# A nanobody against an immunity protein 35 domain from Actinomadura

The target is an immunity protein 35 domain-containing protein from the bacterium Actinomadura, and the sequence shown may be one domain of it. Immunity proteins typically protect bacteria from toxins, including those their own kind produce. The binder is a nanobody, a single antibody domain of 120 residues. Residues in both chains are numbered sequentially from the first one shown, not by an antibody scheme.

Target sequence: MDRCAGPLRHDLQAHPLDRPEAWRRADAWYTRTTGGRPVLLSVESFDHGFIARPAIPPPEAPDHVLIIDRDTAALTLWPAYATDTLATQYGRYRRGEL

Starting nanobody: QVQLQESGGGLVQAGGSLRLSCAASGSIFSIYAVGWYRQAPGKQRELVAHSIIGRTPYYADSVKGRFTISRDNAKNTVYLQMNSLKPEDTAVYYCNAMVRRGGPVIEEYWGQGTQVTVSS

Here is the predicted structure of the unmutated complex.
């Protein structure tokens, strides 16, 4: 169906993302970014969403981590800051302050 | 925000060529990564080619040697040159970009897709 306006069809859910769905979306992003090579991820929840961190940073995104917004499912790539810093900076980003 | 718009799709005979364009507009500081994906009816979307800043372009085995991804950073436009087209290349082609708008954050954007049909 809707293939077009943003992220893959994963963002058509009716409710805020949960952690398993965030993991699936992060895994899909890394899989397509590496051309099919698997990337082991840890996923942490925070107020605005989920942080996916590669256990071994892939060369395609070596200094970054992925945040998936709980409400919008938007995917953003961030410098690999500590979780508390990411949570604070993401809040600012959502408010248009970054 | 940023918007991606594909163009250049159409109907072409096998053995022919097409050049797809993906124009990025909006507030863009830099484009970290660009990619072309395709989806044929009844199949999952697959990566065709991507270019990540500082790295050699990647191509799927099925298109290697026939397709070339390139960028014109002055125009914020990405191209996919498709040569020696085959009927199995028939699909909707989507542009994907990871874009920095001004801060430390890199955001993912998708285009609407453009149809490529290769006839025998």
């Amino acid at each position: 169906m809707d293939r077009c306006a943003g992220p893959l069809r994963h963002d058509l859910q009716a409710h805020p993302l949960d952690r398993p769905e965030a993991w699936r979306r992060a895994d899909a992003w890394y899989t397509r970014t590496t051309g099919g090579r698997p990337v082991l991820l840890s996923v942490e929840s925070f107020d605005h969403g989920f942080i996916a961190r590669p256990a071994i940073p892939p060369p395609e995104a070596p200094d970054h981590v992925l945040i998936i917004d709980r409400d919008t499912a938007a995917l953003t790539l961030w410098p690999a800051y500590a979780t508390d810093t990411l949570a604070t900076q993401y809040g600012r980003y959502r408010r248009g302050e970054l | 925000q940023v918007q991606l718009q594909e163009s250049g799709g159409g109907l072409v005979q096998a053995g022919g060529s097409l050049r797809l364009s993906c124009a990025a507009s909006g507030s863009i500081f830099s484009i970290y990564a660009v990619g072309w994906y395709r989806q044929a009816p009844g199949k999952q979307r697959e990566l065709v080619a991507h270019s990540i800043i500082g790295r050699t372009p990647y191509y799927a085995d099925s298109v290697k040697g026939r397709f070339t991804i390139s960028r014109d950073n002055a125009k914020n436009t990405v191209y996919l040159q498709m040569n020696s087209l085959k009927p199995e290349d028939t699909a909707v082609y989507y542009c994907n970009a990871m874009v920095r708008r001004g801060g430390p954050v890199i955001e993912e954007y998708w285009g609407q897709g453009t149809q490529v049909t290769v006839s025998s």

The site on the target combines a helical stretch, W29 to T33, with a strand, L75 to W78. Y93, from another helix, lies beside them, and loop residues such as G35, G36, H64, P79 and Y81 fill in the edges. It is a mixed surface: greasy and aromatic in the middle, with a positive charge at R32 and acidic residues, E60 and D63, to one side.

In the starting design, CDR3 runs along the strand. Binder I106 and E108 pair backbone to backbone with the target's L77 and L75. E108 also forms a salt bridge with R32, E107 hydrogen-bonds to Y93, and V105 lies against T76, W78 and Y93. CDR1 and CDR2 cover the loops and part of the helix.

Structures and binding outcomes alike are computed from predicted interfaces; none has been measured. Each mutant below is compared with the reference, meaning the best design so far, which at first is the starting nanobody.

1. The first mutant carries Y58→K/P104→Q. In the reference, Y58 in CDR2 rests on the target's G35, and P104 in CDR3 sits against P79. With Y58→K/P104→Q, binding is predicted to improve, and both changes are carried forward. K58 now lies along the target's E60, while Q104 stays on P79 and adds a hydrogen bond to Y81. The pose shifts, and binder Y32 moves from L77 to P62 and H64. A likely contribution is glutamine's polar side chain, which can make a hydrogen bond that proline's cannot, although the two changes are not separated.

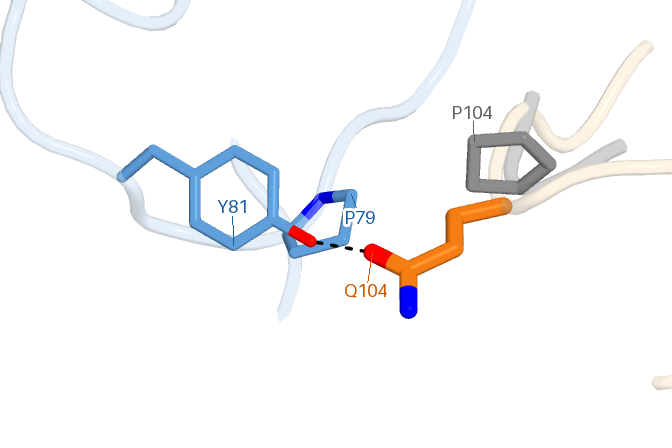
P104→Q in CDR3, with the old side chain in gray, the new one in orange and the target's P79 and Y81 in blue. These views use one predicted model apiece and draw its polar contacts as dashes; only those that persist from model to model count as bonds in the text.

2. The next mutant combines R100→M/E107→D/E108→K, all in CDR3. R100 has no steady contact with the target. E107 hydrogen-bonds to Y93, and E108 hydrogen-bonds to W29 and forms a salt bridge with R32. The R100→M/E107→D/E108→K mutant should, by prediction, bind the target far less tightly than the reference, which stays as it was. No reliable placement emerges for the mutant, so its new contacts cannot be read. The charge reversal at 108 is a plausible cause, since lysine would bring a positive charge towards the positive R32.

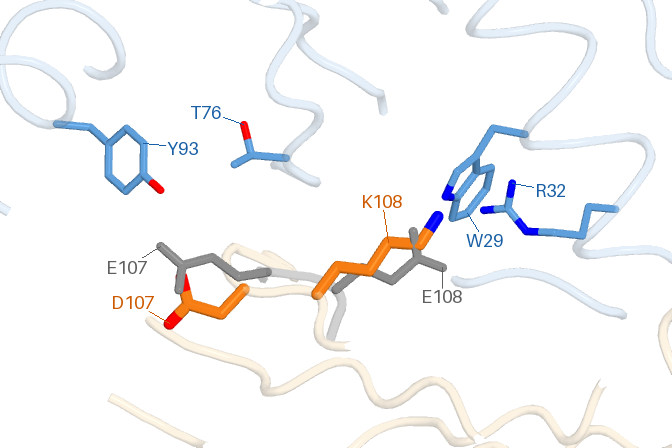
E108→K and E107→D laid onto the earlier design's pose, near the target's W29, R32, T76 and Y93.

3. Here the changes are Y32→N/R55→Y/I106→V, one in each CDR. Y32 lies on the target's P62 and H64. R55 hydrogen-bonds to the backbone of P59 and A61 and forms a salt bridge with D63. I106 covers H64 and L77 while its backbone pairs with L77. Binding-wise, the Y32→N/R55→Y/I106→V mutant is predicted to be severely impaired, and the reference is kept. N32 finds no steady contact. Y55 keeps the bond to P59's backbone and leans on E60, but, being uncharged, it cannot replace the salt bridge. V106 holds L77 and loses H64. The loss probably reflects weakened contacts in several places, and no single change can be blamed.

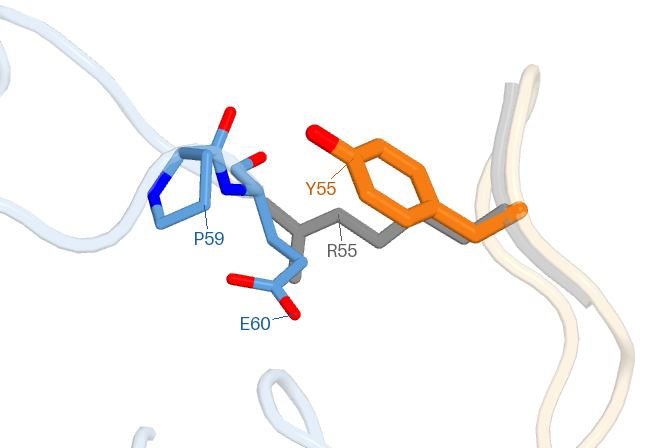
R55→Y in CDR2, with the old binder laid onto the new pose, beside the target's P59 and E60.

4. This mutant brings I52→V/K58→Y/I106→F, returning position 58 to its original tyrosine. I52 rests on the target's A61 and P62, K58 on E60, and I106 on H64 and L77 with its backbone pairing intact. The I52→V/K58→Y/I106→F mutant is expected to strengthen the complex with the target, so all three changes join the reference. V52 now meets T33, and Y58 spreads over R32, G35 and G36. F106 keeps L77 and the backbone pairing, though not H64. After a shift in pose, Y32 reaches W29 and L77 and hydrogen-bonds to E60's backbone. Tyrosine's larger, aromatic surface probably suits the ground around R32 better than lysine does, but the gain belongs to the set.

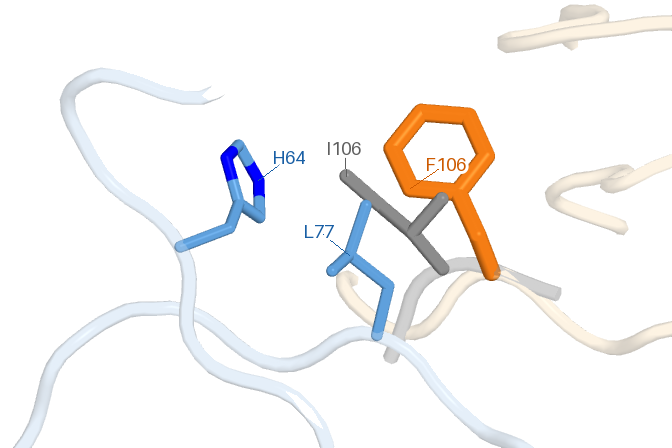
I106→F in CDR3, facing the target's H64 and L77.

5. Three changes follow: V52→I/Y58→F/E108→I. V52 sits against the target's T33, Y58 covers R32, G35 and G36, and E108 forms a salt bridge with R32 while lying on L75. With V52→I/Y58→F/E108→I in place, binding to the target is predicted to be much weaker than for the reference, which does not change. The model cannot settle the mutant in a trustworthy position. Isoleucine at 108 has no charge to offer R32, which may be the main loss; the other two replacements are closer in size and shape, but they are not tested apart from it.

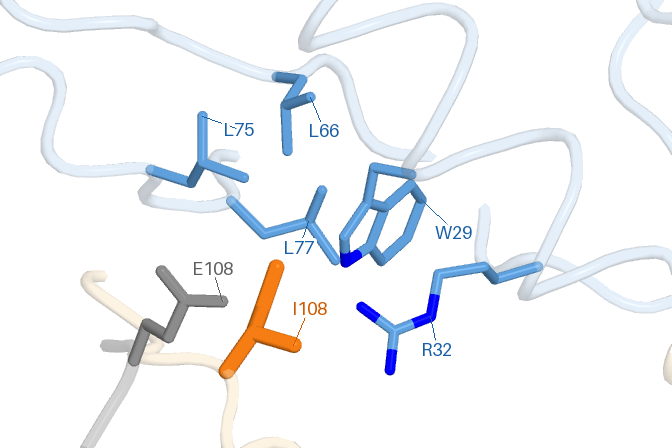
E108→I in CDR3, among the target's W29, R32, L66, L75 and L77.

6. Two CDR2 changes come next, V52→N/Y58→T. V52 rests on the target's T33, and Y58 covers R32, G35 and G36. With V52→N/Y58→T, binding is predicted to weaken, and the reference stands. N52 gains a hydrogen bond to T33's backbone, and R55 gains a salt bridge with E60, yet T58 reaches only G35 and Y32 loses W29. The small threonine probably leaves too much of the surface around R32 uncovered for the added polar contacts to make up.

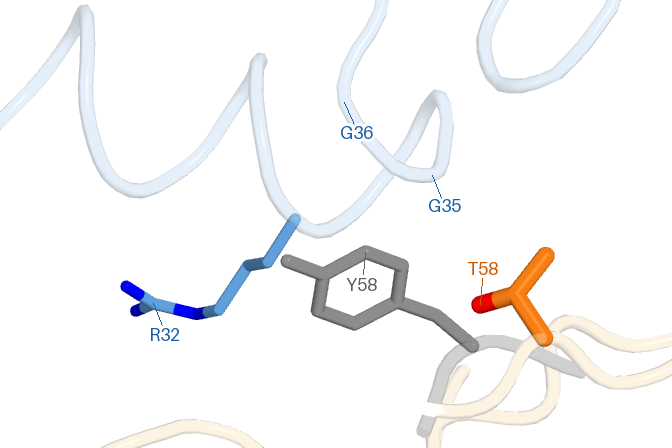
Y58→T in CDR2, near the target's R32, G35 and G36.

7. This mutant has Q104→P/F106→L in CDR3, the first restoring the original proline. Q104 lies on the target's P79 and hydrogen-bonds to Y81; F106 covers L77 and pairs with its backbone. The Q104→P/F106→L mutant should, on this modelling, bind the target far less tightly than the reference, so neither change is kept. P104 meets W78 and P79 but has lost the bond to Y81. L106 keeps L77 and adds H64. Elsewhere Y32 leaves W29, V52 leaves T33 and Y58 leaves R32. The missing hydrogen bond fits the direction of the result, but the contacts do not fully explain its size.

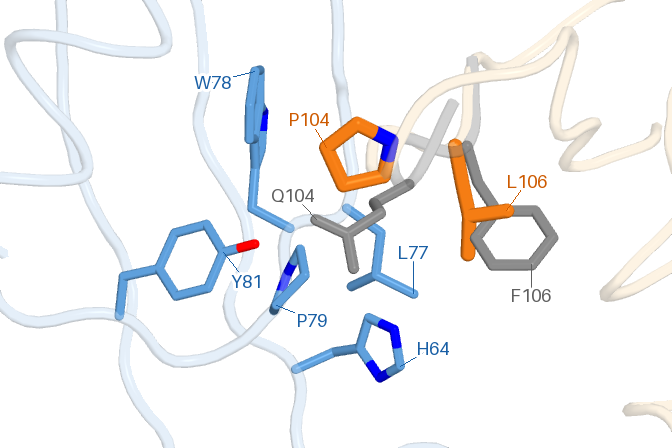
Q104→P and F106→L in CDR3, with the target's H64, L77, W78, P79 and Y81.

8. The changes here are F29→S/Y58→M/M98→F. F29 in CDR1 has no steady contact with the target. Y58 covers R32, G35 and G36, and M98 in CDR3 sits on L77. Binding-wise, the F29→S/Y58→M/M98→F mutant is predicted to be improved, and it becomes the new reference. S29 still makes no steady contact, and M58 covers the same three residues as tyrosine did. F98 spans W29, L75 and L77, and with the shifted pose A33 and H50 also come against W29. An aromatic ring at 98 is a natural partner for this tryptophan and its greasy neighbours, which may explain much of the gain.

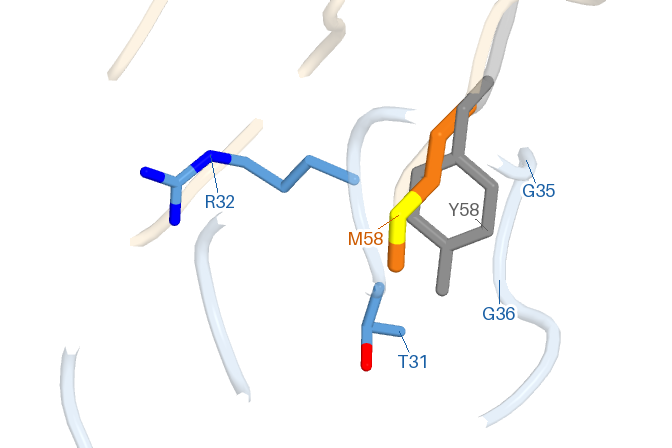
Y58→M in CDR2, over the target's T31, R32, G35 and G36.

9. Now A33→T/F98→M/E108→P are tried together. A33 in CDR1 rests on the target's W29, F98 covers W29, L75 and L77, and E108 now only grazes L75. The A33→T/F98→M/E108→P mutant is expected to weaken the complex with the target greatly, and the reference is retained. Its placement is too uncertain to reveal new contacts. Methionine gives up the aromatic ring facing W29, one plausible cause among three untested alone.

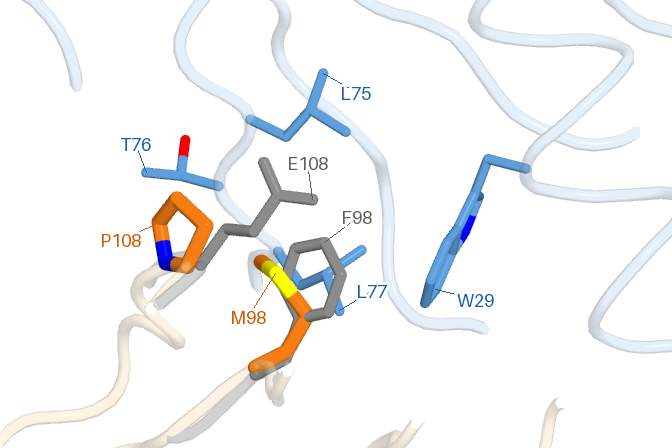
F98→M and E108→P laid onto the earlier design's pose, near the target's W29, L75, T76 and L77.

10. This pair is F98→W/E107→N. F98 covers the target's W29, L75 and L77; E107 hydrogen-bonds to Y93 and lies against it. With F98→W/E107→N in place, binding to the target is predicted to be much weaker than for the reference, which holds its place. W98 keeps all of phenylalanine's partners and adds T76, while N107 keeps only the hydrogen bond. A33 and H50 both lose W29. The bulkier tryptophan may be crowding out these neighbours, so that one larger contact costs two others.

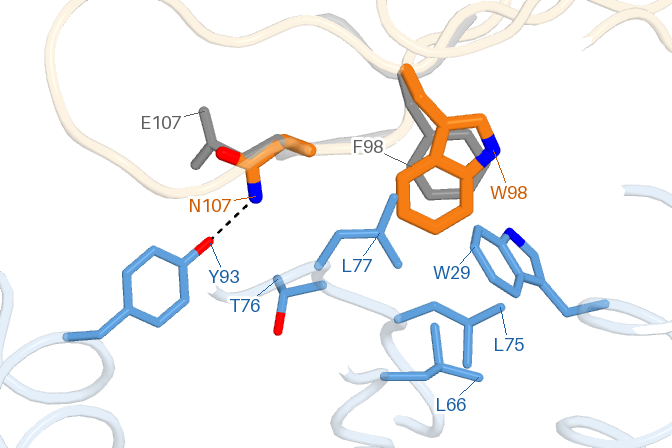
F98→W and E107→N in CDR3, among the target's W29, L66, L75, T76, L77 and Y93.

11. The mutant carries H50→F/F98→P/F106→Q. H50 in CDR2 sits on the target's W29 and R32, F98 on W29, L75 and L77, and F106 on H64 and L77 with its backbone pairing. With H50→F/F98→P/F106→Q, predicted binding weakens drastically, and nothing is carried forward. No dependable pose is found. Two aromatic side chains are lost from the greasy centre, one of them to a polar glutamine, which probably matters, though the share of each change is unknown.

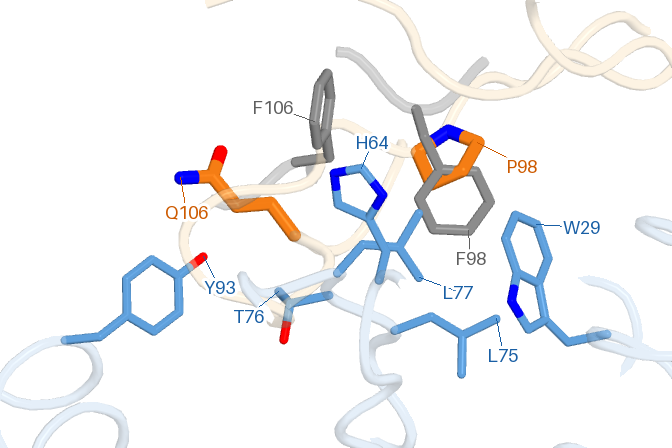
F98→P and F106→Q laid onto the earlier design's pose, with the target's W29, H64, L75, T76, L77 and Y93.

12. Here F106→A/E107→D are combined. F106 covers the target's H64 and L77, and E107 both hydrogen-bonds to Y93 and lies against it. The F106→A/E107→D mutant should, according to the prediction, bind the target far less tightly than the reference, which remains. A106 keeps the backbone pairing and some contact with L77 but loses H64. D107 retains both kinds of contact with Y93. R100 gains a hydrogen bond to H64, while A33 loses W29. Alanine's small side chain is the likelier weakness, since position 107 looks little altered.

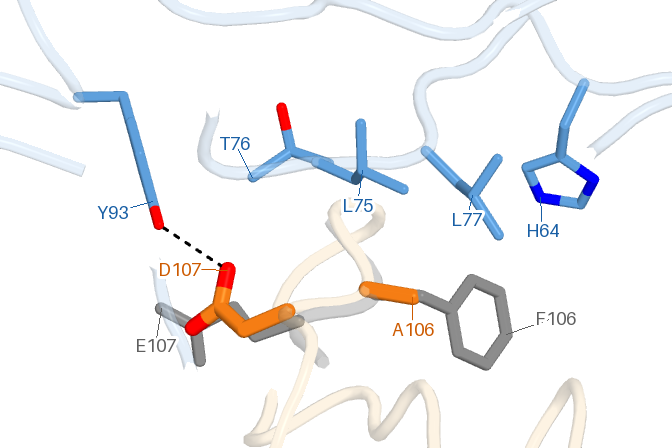
F106→A and E107→D in CDR3, near the target's H64, L75, T76, L77 and Y93.

13. Two aromatic residues become isoleucine in Y32→I/F106→I. Y32 lies against the target's W29, H64 and L77; F106 covers H64 and L77. Binding-wise, the Y32→I/F106→I mutant is predicted to be badly impaired, and the reference stays. I32 has no steady contact, and I106 keeps L77 but not H64. A33 and H50 leave W29, although R55 gains contacts with P59's backbone and E60. The loss of two aromatic rings beside W29 and H64 is a reasonable explanation.

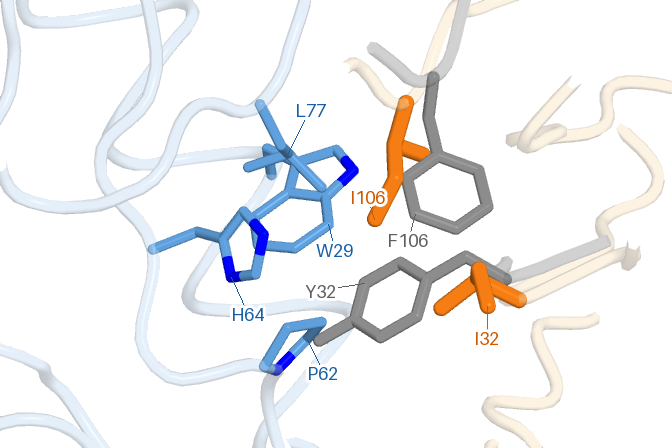
F106→I and Y32→I, facing the target's W29, P62, H64 and L77.

14. The next set is Y32→T/H50→Y/E107→Y. Y32 meets the target's W29, H64 and L77, H50 meets W29 and R32, and E107 hydrogen-bonds to Y93 and lies against it. The Y32→T/H50→Y/E107→Y mutant is expected to leave the strength of the complex with the target about the same, so the reference is not replaced. T32 turns to E60 with a hydrogen bond. Y50 hydrogen-bonds to W29 and covers R32 and T33, and Y107 lies on T76 and Y93. R55 also bonds to P57's backbone. The new polar contacts probably offset the lost aromatic cover.

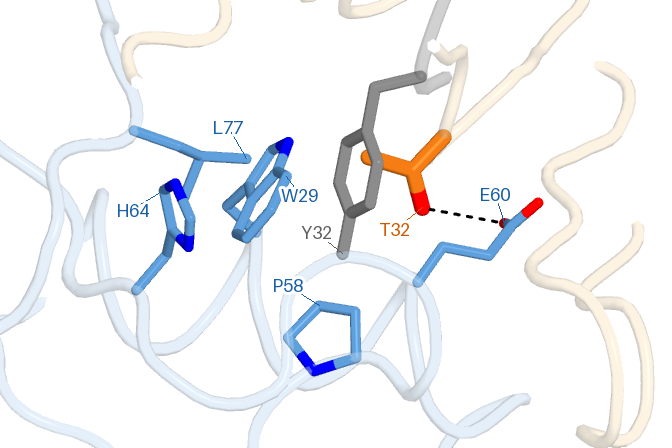
Y32→T in CDR1, near the target's W29, P58, E60, H64 and L77.

15. Neighbouring CDR3 residues change in V105→I/F106→S. V105 lies against the target's T76, W78 and Y93, and F106 covers H64 and L77. With V105→I/F106→S in place, binding to the target is predicted to be far weaker than for the reference, which is kept. I105 retains all of valine's partners. S106 retains only the backbone pairing with L77. This points to the small, polar serine, which leaves greasy surface uncovered, as the more likely cause.

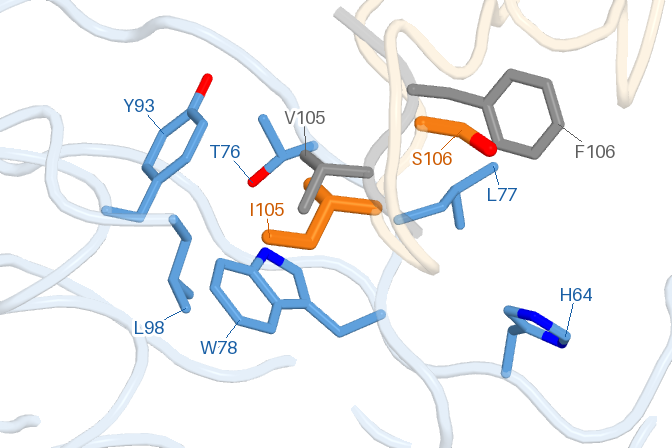
V105→I and F106→S in CDR3, among the target's H64, T76, L77, W78, Y93 and L98.

16. This mutant has Y32→F/R55→N/F98→Y. Y32 lies on the target's W29, H64 and L77, R55 makes only slight contact with T33 and D63, and F98 covers W29, L75 and L77. With Y32→F/R55→N/F98→Y, binding is predicted to weaken, and the reference is unchanged. F32 swaps H64 for A61, and N55 meets E60. Y98 hydrogen-bonds to W29 and R32 but gives up both leucines, while A33 and H50 lose W29. Tyrosine's polar hydroxyl may suit the greasy floor at 98 less well than plain phenylalanine.

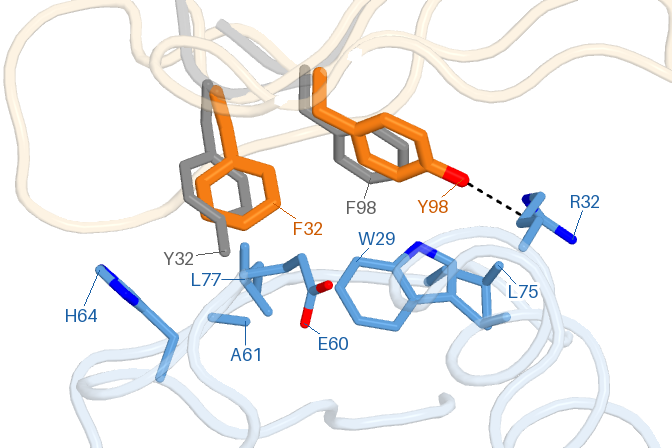
Y32→F and F98→Y, with the target's W29, R32, E60, A61, H64, L75 and L77.

17. The changes are P57→F/F106→Y/E107→Y. P57 in CDR2 just brushes the target's G35, F106 covers H64 and L77, and E107 bonds to Y93 and lies on it. The P57→F/F106→Y/E107→Y mutant should, by prediction, bind the target less tightly than the reference, which stands. F57 still only brushes G35, Y106 keeps every partner, and Y107 exchanges the hydrogen bond for contact with T76. A33 and H50 lose W29, which may contribute. The contacts at the changed positions do not clearly explain the result.

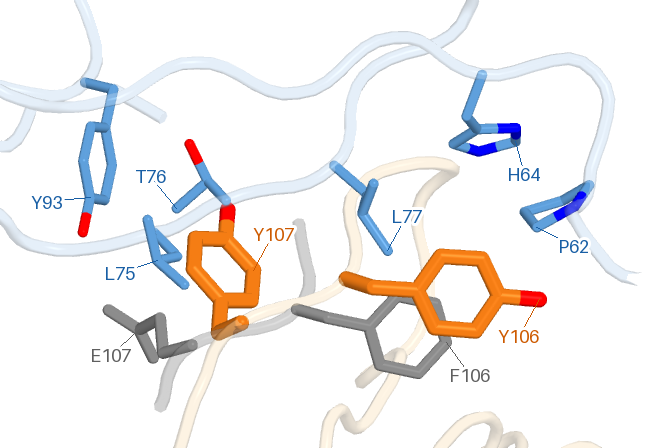
F106→Y and E107→Y in CDR3, near the target's P62, H64, L75, T76, L77 and Y93.

18. Here V52→Y/M58→L/F98→W come together. V52 rests on the target's T33, M58 on R32, G35 and G36, and F98 on W29, L75 and L77. Binding-wise, the V52→Y/M58→L/F98→W mutant is predicted to be severely impaired, and the reference is retained. Y52 swings to E60 and P62, L58 reaches T34 and G35 but not R32, and W98 again adds T76. A33 and H50 again lose W29, in keeping with crowding by tryptophan, though the other changes may share the blame.

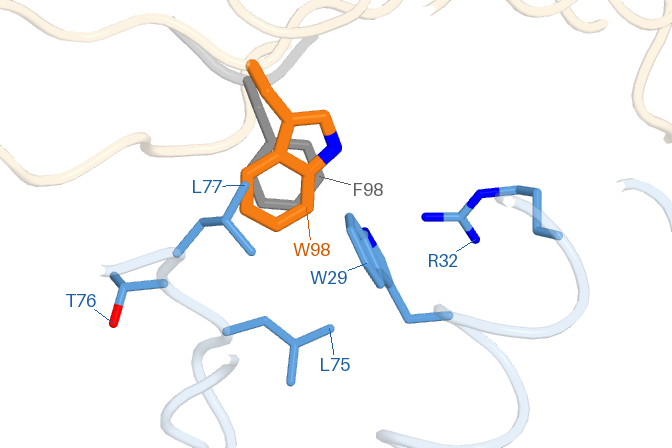
F98→W in CDR3, among the target's W29, R32, L75, T76 and L77.

19. The mutant carries Y32→F/M58→L/V105→G. Y32 lies on the target's W29, H64 and L77, M58 on R32, G35 and G36, and V105 on T76, W78 and Y93. The Y32→F/M58→L/V105→G mutant is expected to weaken the complex with the target greatly, and its changes are not carried forward. F32 trades H64 for A61, L58 keeps only G35, and G105 merely grazes L77. Glycine has no side chain to fill valine's place, probably a substantial part of the loss.

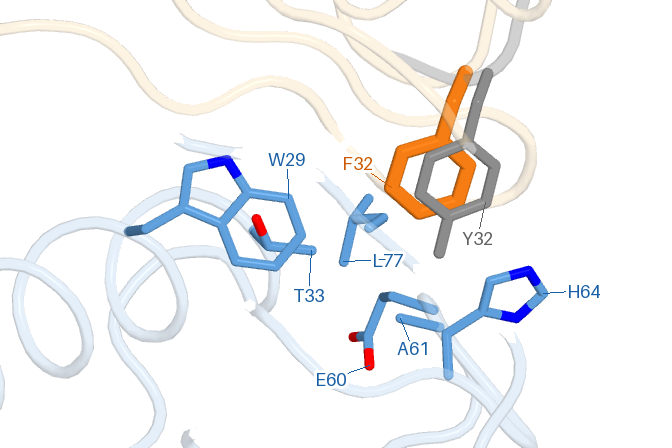
Y32→F in CDR1, near the target's W29, T33, E60, A61, H64 and L77.

The overall best is therefore the mutant from paragraph 8. It differs from the starting nanobody by F29→S/I52→V/Y58→M/M98→F/P104→Q/I106→F, and is predicted to bind far better than that design.

Final nanobody: QVQLQESGGGLVQAGGSLRLSCAASGSISSIYAVGWYRQAPGKQRELVAHSVIGRTPMYADSVKGRFTISRDNAKNTVYLQMNSLKPEDTAVYYCNAFVRRGGQVFEEYWGQGTQVTVSS

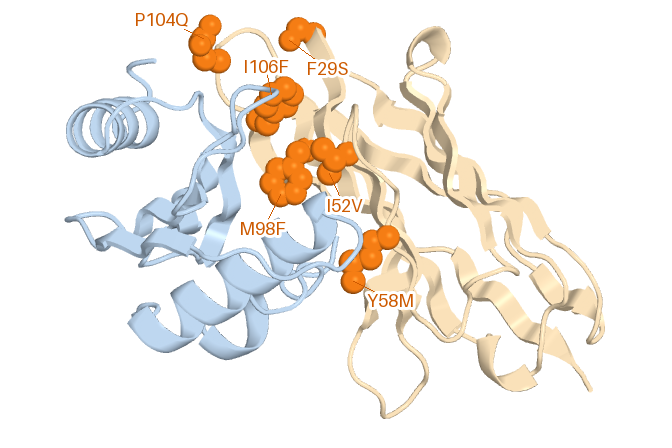
The whole final complex, with the target in pale blue, the binder in pale orange and the side chains that differ from the start as orange spheres.

**What this target wants from a binder**

The predictions favor an aromatic, greasy CDR3 laid along the target's strand and against W29. At binder position 98, phenylalanine fits best: it covers W29, L75 and L77 while leaving room for A33 and H50. Methionine, tryptophan, tyrosine and proline there all came with losses. Position 106 also favors phenylalanine, over H64 and L77; smaller or polar replacements accompanied weaker predicted binding, and so did tyrosine, always alongside other changes. Valine suits 105, where glycine is best avoided.

Around the rim, polarity helps in particular places. Glutamine at 104 can reach Y81. Glutamate at 107 bonds to Y93, though tyrosine there once appeared in a mutant that held level. Glutamate at 108 is the safest choice near R32, even though its contact is slight in the final pose; lysine, isoleucine and proline all accompanied large losses.

In CDR2, position 58 wants a side chain long or broad enough to cover R32, G35 and G36, as methionine and tyrosine do; threonine and leucine cover less. A small valine at 52 suits T33. In CDR1, tyrosine at 32 bridges W29, H64 and L77, although threonine was tolerated when H50→Y and E107→Y came with it. Since nearly every lesson comes from combined changes, each is a preference to test, not a rule.